Interviewer: The starting design is a 63-residue minibinder against a glyoxalase family protein from Christensenella.

Target: MKINHAHHIAVNTMEIERAVEFYRDILGFREVRRADMGPCTLVYMEISENMYMELFDLRGGTEDGQTAENRRGLRHIAFDVDDVRAWDAFLREKGVPFVQELSEMPQIGKRAILVSDPDGVVVELCESL

Starting design: QIKMYLTIAEQKEFAKLAAEAFKKYGNDLKKFRAALKKIARDKNISNWYVRAYFRRYLRLLSQ

The predicted pose of the binder on its target:
Amino acid sequence: MKINHAHHIAVNTMEIERAVEFYRDILGFREVRRADMGPCTLVYMEISENMYMELFDLRGGTEDGQTAENRRGLRHIAFDVDDVRAWDAFLREKGVPFVQELSEMPQIGKRAILVSDPDGVVVELCESL
Amino acid sequence: QIKMYLTIAEQKEFAKLAAEAFKKYGNDLKKFRAALKKIARDKNISNWYVRAYFRRYLRLLSQ
């Protein structure tokens, strides 16, 4: 038995139009399908070959007061990019709010920025040093 | 209409006000979030910036 590869990341949104704008139009993911599932709408995007993102529009879901910083569970999602400094300038010009300023972490060999998607999901863009 | 995307200058002003709010209320996260929401309301800014800055300061506290 084996795990072949990571297949997708799923994100709940209460702001589907803004989430699609963020991931498709700003980050450049390719929208491959939408499906009305009755109680929700699913938007499926390709991040890279054989790696996807699913946006779930739960239509009137609950506001989340939860934080991941000091709790068990998922902390954030991260995408490898070609030039973090270029992305930093581009995202600031687009008005995307930053969670963490550009930092270098030589102990793990990366440079990264952290931004927020419209629902408060922390998104890291990183490159190898 | 609520401003969704801030200019660089507006982002700097929001960041300044958020830092002032954190200095005053950083020991009470409920009051801090309320202060961020008030800044956003007063300037007609999306809660996107409130969510982002709340997460920013939570990460600083968790260091």
């Amino acid at each position: 038995m084996k795990i072949n590869h990571a297949h997708h990341i799923a994100v709940n949104t209460m702001e589907i139009e803004r989430a699609v704008e963020f991931y498709r139009d700003i980050l450049g993911f390719r929208e491959v399908r939408r499906a009305d599932m009755g109680p929700c709408t699913l938007v499926y995007m390709e991040i890279s070959e054989n790696m996807y993102m699913e946006l779930f529009d739960l239509r009137g879901g609950t506001e989340d007061g939860q934080t991941a910083e000091n709790r068990r569970g998922l902390r954030h999602i991260a995408f490898d990019v070609d030039d973090v400094r270029a992305w930093d300038a581009f995202l600031r010009e687009k008005g995307v709010p930053f969670v963490q300023e550009l930092s270098e972490m030589p102990q793990i060999g990366k440079r990264a920025i952290l931004v927020s998607d419209p629902d408060g999901v922390v998104v890291e863009l990183c490159e190898s040093l | 209409q609520i401003k969704m995307y801030l200019t660089i200058a507006e982002q700097k002003e929001f960041a300044k006000l958020a830092a002032e709010a954190f200095k005053k209320y950083g020991n009470d996260l409920k009051k801090f979030r309320a202060a961020l929401k008030k800044i956003a309301r007063d300037k007609n800014i999306s809660n996107w910036y409130v969510r982002a800055y709340f997460r920013r300061y939570l990460r600083l506290l968790s260091q």

How does it sit?

Designer: Mainly on its third helix. There W48 nestles among target F22, V96, P97 and P118 and hydrogen-bonds to the backbone of S116 and D117. Binder R51 pairs with target E15, R56 with target E101, and both R55 and R59 with target E69.

Every effect described rests on a model's assessment of a predicted interface, so structures and outcomes alike are computed, not measured. Each trial edits the reference, the best binder so far, and only a favored variant replaces it.

Interviewer: What comes of M4E/I39A/R55S?

Designer: The calculation favors it, making it the reference. Loop residue E4 keeps methionine's contact with target R18 and adds a salt bridge. S55 still touches target V99 but gives up E69, G120 and V122, while position 39 in helix 2 makes no steady contact. The new charge pair may help, but no edit is isolated.

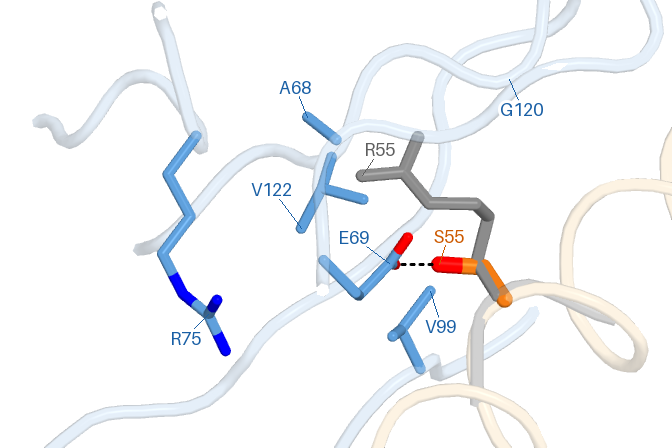
R55S near target E69, V99 and V122, with the old side chain gray, the new one orange and target residues blue. Only one of the repeated predictions is pictured each time, with dashes for its possible hydrogen bonds; the description keeps to bonds found in a majority of the models.

Interviewer: And E4L/S46D?

Designer: It is disfavored. Leucine still lies against target R18 but cannot pair with its charge. Loop residue 46, previously free of the target, takes up a salt bridge with R18, apparently without compensating.

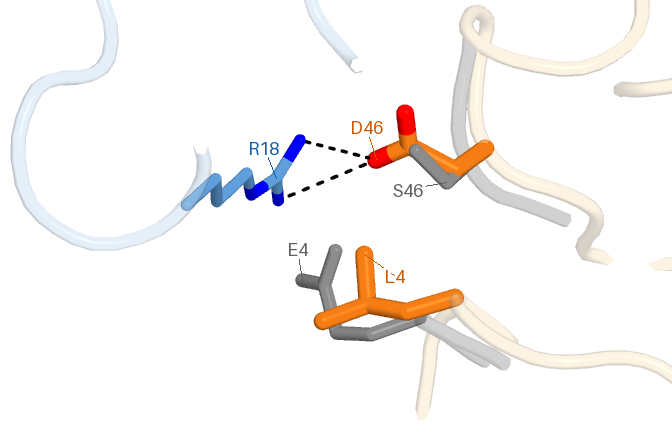
E4L/S46D beside target R18.

Interviewer: How does R33H/F54R fare?

Designer: It is predicted to be advantageous, and both edits carry forward. Position 33 in helix 2 releases target G65. R54 in helix 3 takes over that backbone hydrogen bond while keeping phenylalanine's contact with target T67. Arginine may suit this loop because it can both pack and donate hydrogen bonds.

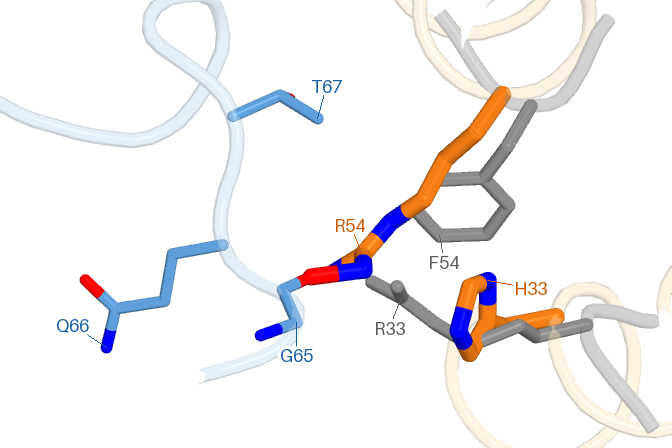
R33H/F54R with target G65, Q66 and T67.

Interviewer: What about Y5V/Q11S?

Designer: The calculation disfavors it. Loop residue Y5 hydrogen-bonds to target E21 and rests on I26, while Q11 in helix 1 bonds to the target's R92 backbone. The shorter replacements only graze the target, and binder E4 loses target R18, so reach probably matters here.

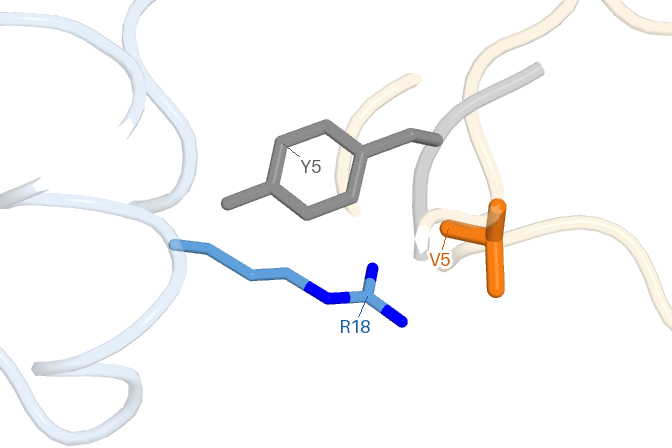
Y5V near target R18, with the old binder laid onto the new pose.

Interviewer: What does E4Q/W48M do?

Designer: It is predicted to be very damaging. Q4 trades the salt bridge to target R18 for a hydrogen bond. M48 loses target F22, V96 and S116, along with tryptophan's backbone hydrogen bonds. A slim, flexible chain is probably a poor substitute for that broad ring.

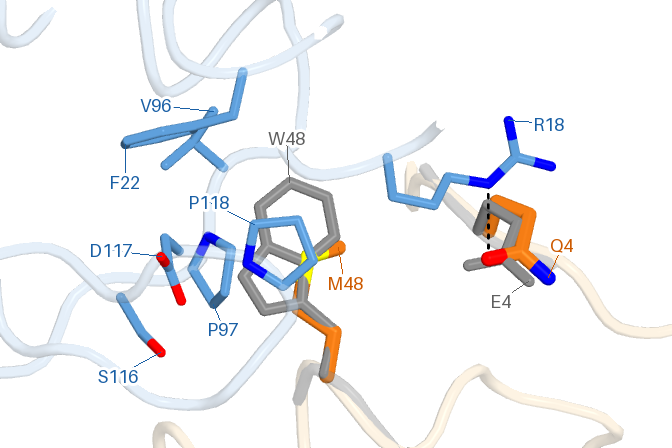
E4Q/W48M with target R18, F22, V96 and S116.

Interviewer: And W48D/A52L/R59V?

Designer: It is strongly disfavored. The binder cannot be placed reliably, so the new contacts are unknown. Plausibly, aspartate puts charge into a largely nonpolar site, leucine crowds target P97 where alanine fits, and valine cannot pair with target E69.

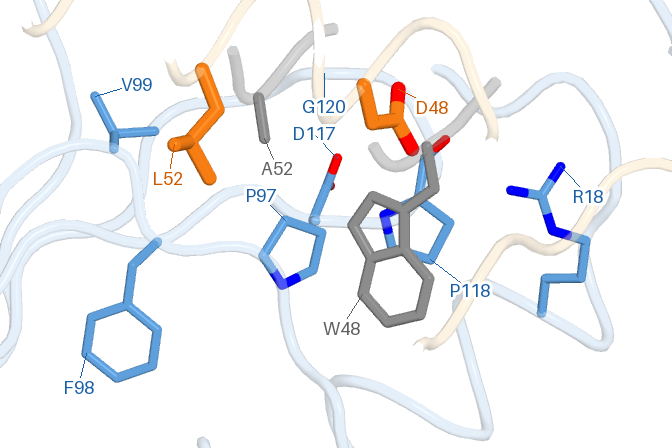
W48D/A52L with target P97, D117 and P118.

Interviewer: How about Y5M/I8K/R54P?

Designer: The calculation heavily disfavors it and leaves the pose uncertain. I8 in helix 1 only brushes the target, but Y5 and R54 supply hydrogen bonds to target E21 and G65. Proline may also distort helix 3.

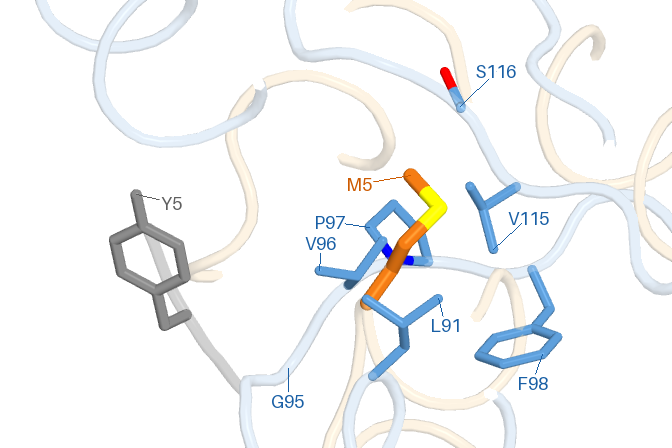
Y5M with target G95, V96 and P97, the variant laid onto the earlier design's pose.

Interviewer: What happens with R54A/R56W/R59Q?

Designer: Severe damage is predicted, again with no dependable placement. The edits remove the arginines that engage target G65, E101 and E69, respectively. That suggests this acidic surface needs positive partners, though it singles out none.

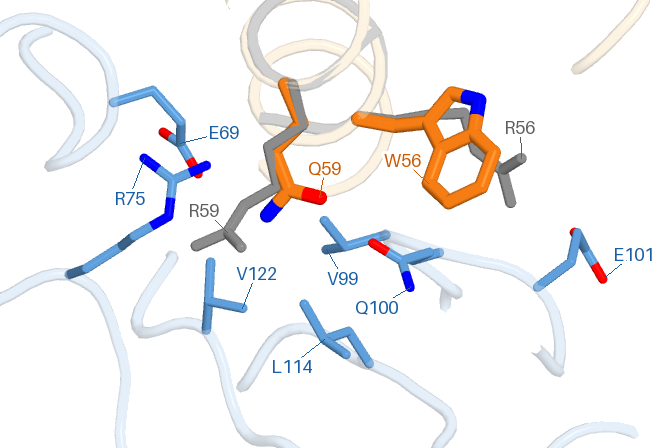
R56W/R59Q near target E69 and E101, the variant laid onto the earlier design's pose.

Interviewer: And E4A/W48Y?

Designer: It is disfavored by a wide margin. A4 has a backbone hydrogen bond to target R18 in place of the salt bridge. Tyrosine keeps the bond to target S116 but loses the one to D117 and misses F22 and V96. An aromatic ring alone seems insufficient, although position 4 changes too.

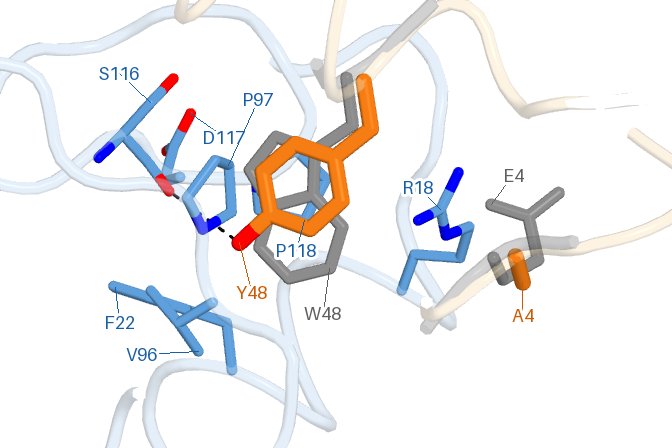
E4A/W48Y with target R18, F22, V96 and D117.

Interviewer: What comes of Y5D/I8L/R59K?

Designer: It is predicted to be damaging. D5 leaves target E21 to pair with R18, and L8 settles against target R92. K59 keeps the charge but shifts to target Q100, losing E69, H76 and V122. Lysine may be unable to reproduce the network around arginine's flat tip.

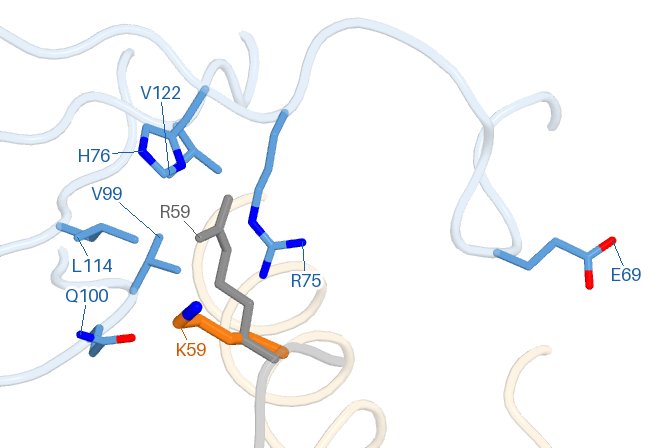
R59K among target E69, H76, Q100 and V122.

Interviewer: How does E13K/S62Q fare?

Designer: The calculation favors it, and it becomes the reference. At the end of helix 3, S62 hardly reaches target R75, whereas the longer glutamine hydrogen-bonds to it and to the target's E69 backbone. That plausibly explains the gain, despite binder E4 losing its salt bridge. Position 13 in helix 1 has no steady contact either way, but its charge reversal could contribute.

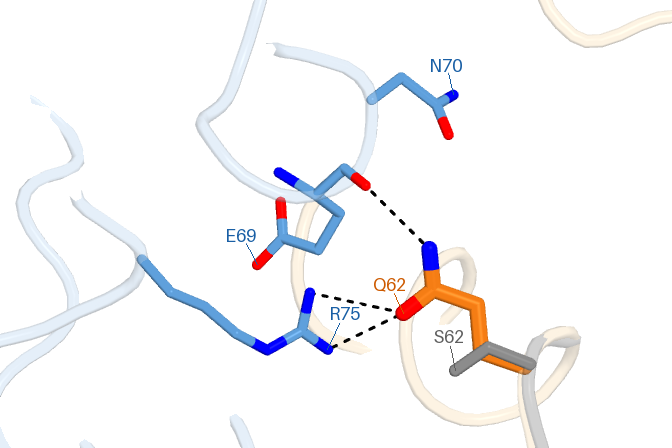
S62Q with target E69, N70 and R75.

Interviewer: What about I8L/Y49R/R59A?

Designer: It is strongly disfavored. Position 8 moves from target E93 to R92, and R49 in helix 3 preserves tyrosine's contacts with target G95 and P97. A59 loses the whole network with target E69, R75, H76, L114 and V122, making it the likeliest cause.

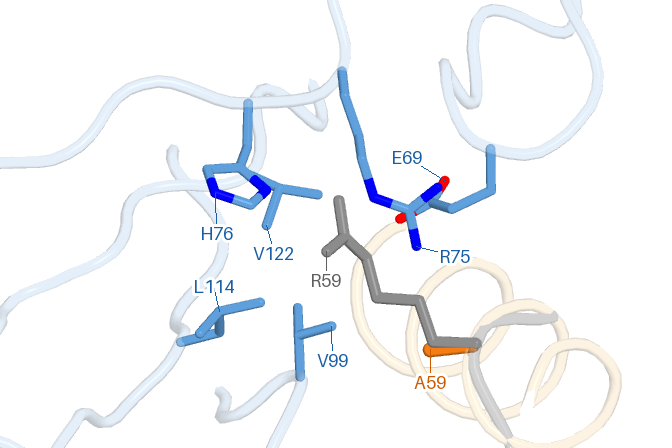
R59A with target E69, R75, H76 and L114.

Interviewer: And Y5R/R51Q/S55R?

Designer: The predicted damage is large. R5 pairs with target E21 but approaches the like-charged K94. R55 reaches target G120 and V122 but loses serine's hydrogen bond to E69, present in the reference. Neutral Q51 forfeits salt bridges to target E15 and E63 and the bond to P118's backbone, perhaps the main cost.

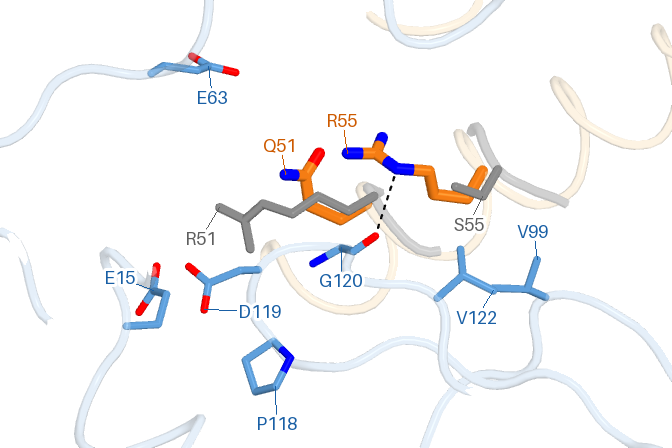
R51Q/S55R with target E15, E63, G120 and V122.

Interviewer: What does E4W/S55K/L58Q do?

Designer: The calculation disfavors it. W4 extends beyond target R18 to E15 and P118. K55 exchanges the bond to target E69 for contacts with G120 and V122, and position 58 in helix 3 moves from target E69 to A68. Loosening the hold on E69 may outweigh the added packing.

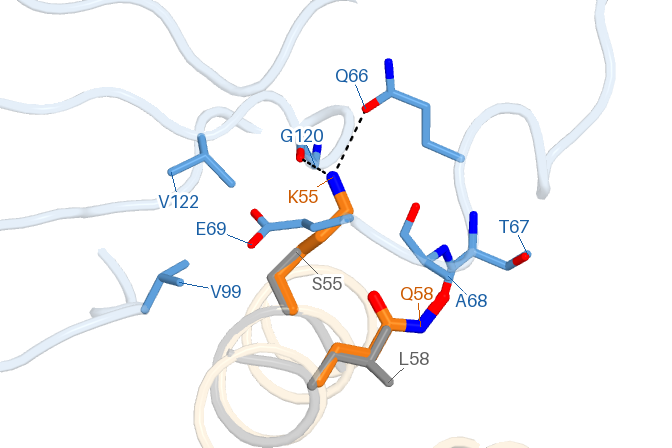
S55K/L58Q near target A68, E69 and G120.

Interviewer: How about I8K/Q11R?

Designer: That pair is disfavored. R11 reproduces glutamine's contacts with target R92 and G95, while K8 loses isoleucine's packing against target E93. That loss, or extra positive charge near target R92, could be responsible.

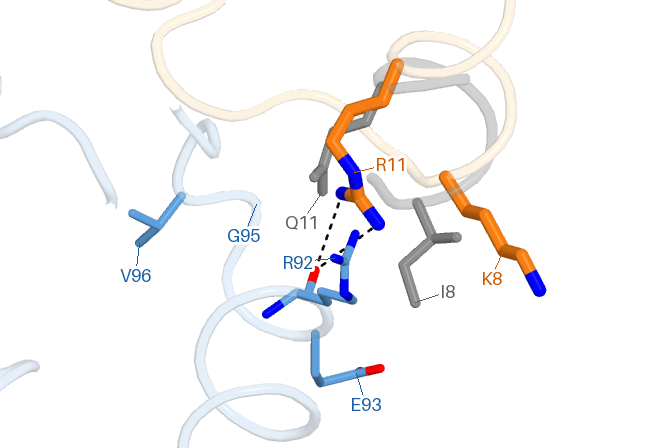
I8K/Q11R with target R92, E93 and G95.

Interviewer: And L6Q/H33Q?

Designer: It is predicted to be highly damaging. Loop position 6 skims target G95 before and after, Q33 gains a hydrogen bond to the target's G65 backbone, and binder Q11 slips off target G95. These small changes do not explain so large an effect.

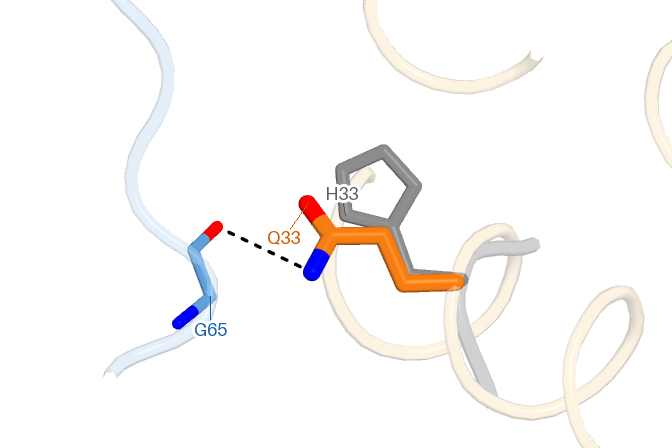
H33Q beside target G65.

Interviewer: What happens with Q11R/S55R?

Designer: The calculation strongly disfavors it. R11 retains the bond to target R92, while R55 replaces serine's hydrogen bond to target E69 with a salt bridge and adds T67, G120 and V122. Binder R59 loses its bond to the target's R75 backbone, so the arginines may compete, but the contacts give no clear explanation.

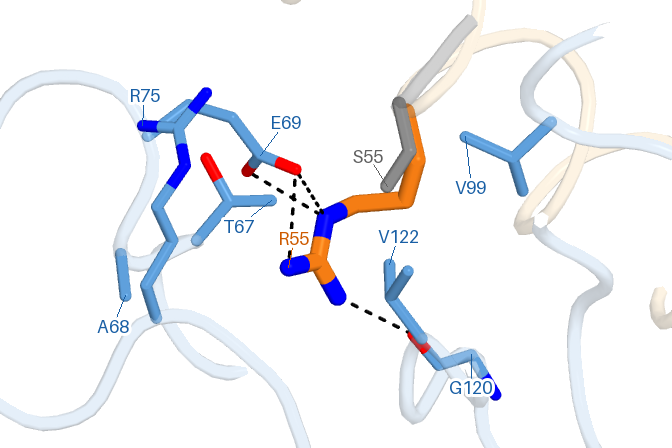
S55R among target T67, E69, R75 and V122.

Interviewer: How does S55A/R56H fare?

Designer: Heavy damage is predicted. Alanine still touches target V99 but has no hydroxyl for E69. Histidine switches the backbone hydrogen bond from target F98 to V99 and loses the salt bridge to E101. Either lost link to a glutamate could matter.

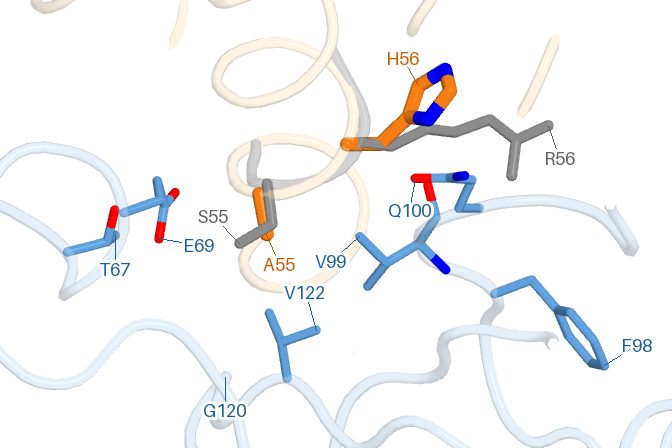
S55A/R56H with target E69, F98 and V99.

Interviewer: And Y49E/R54K?

Designer: It is disfavored by the calculation. E49 stays against target P97 but loses the hydrogen bond to G95's backbone, as expected of a side chain with no donor. K54 contacts target G65 and T67 but lacks the salt bridge to E63 that arginine makes in the reference. Both losses may contribute.

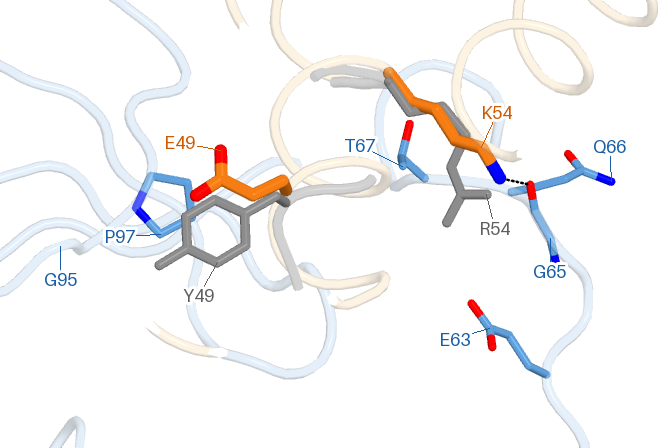
Y49E/R54K with target E63, G65, G95 and P97.

Interviewer: Which design is best overall?

Designer: The one carrying M4E/E13K/R33H/I39A/F54R/R55S/S62Q. The calculation strongly favors it over the start, and its interface is confidently predicted.

Final design: QIKEYLTIAEQKKFAKLAAEAFKKYGNDLKKFHAALKKAARDKNISNWYVRAYRSRYLRLLQQ

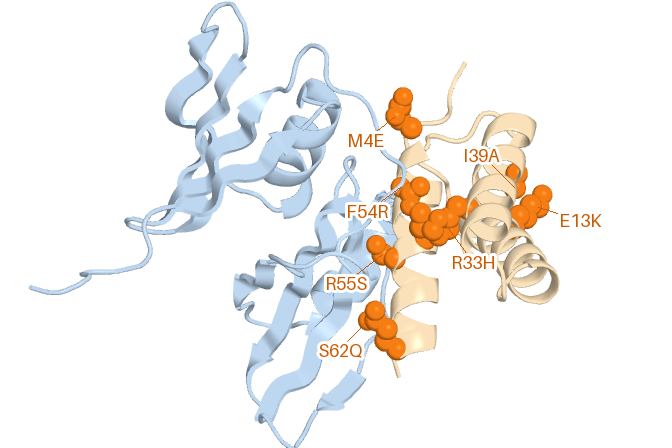
The final complex, with the target pale blue, the binder pale orange and side chains that differ from the start as orange spheres.

Interviewer: What does this target want from a binder?

Designer: The predictions favor a helix that combines a large aromatic anchor with well-placed arginines. Tryptophan at 48 covers the patch around target F22, V96 and P97 while bonding to nearby backbone. Binder R51, R54, R56 and R59 meet the acidic target residues E15, E63, E101 and E69. Around them, the favored design has a hydrogen-bond donor at 49, a small residue at 52, serine at 55, leucine at 58 and a glutamine at 62 long enough to reach target R75. Binder E4, Y5, I8 and Q11 add packing and hydrogen bonds at the edge.

The predictions argue against shrinking W48, replacing those arginines even with lysine, putting proline in helix 3, or placing a long positive side chain at 55, where extra contacts bring no predicted benefit. Because the edits always come in groups, each of these preferences is an inference.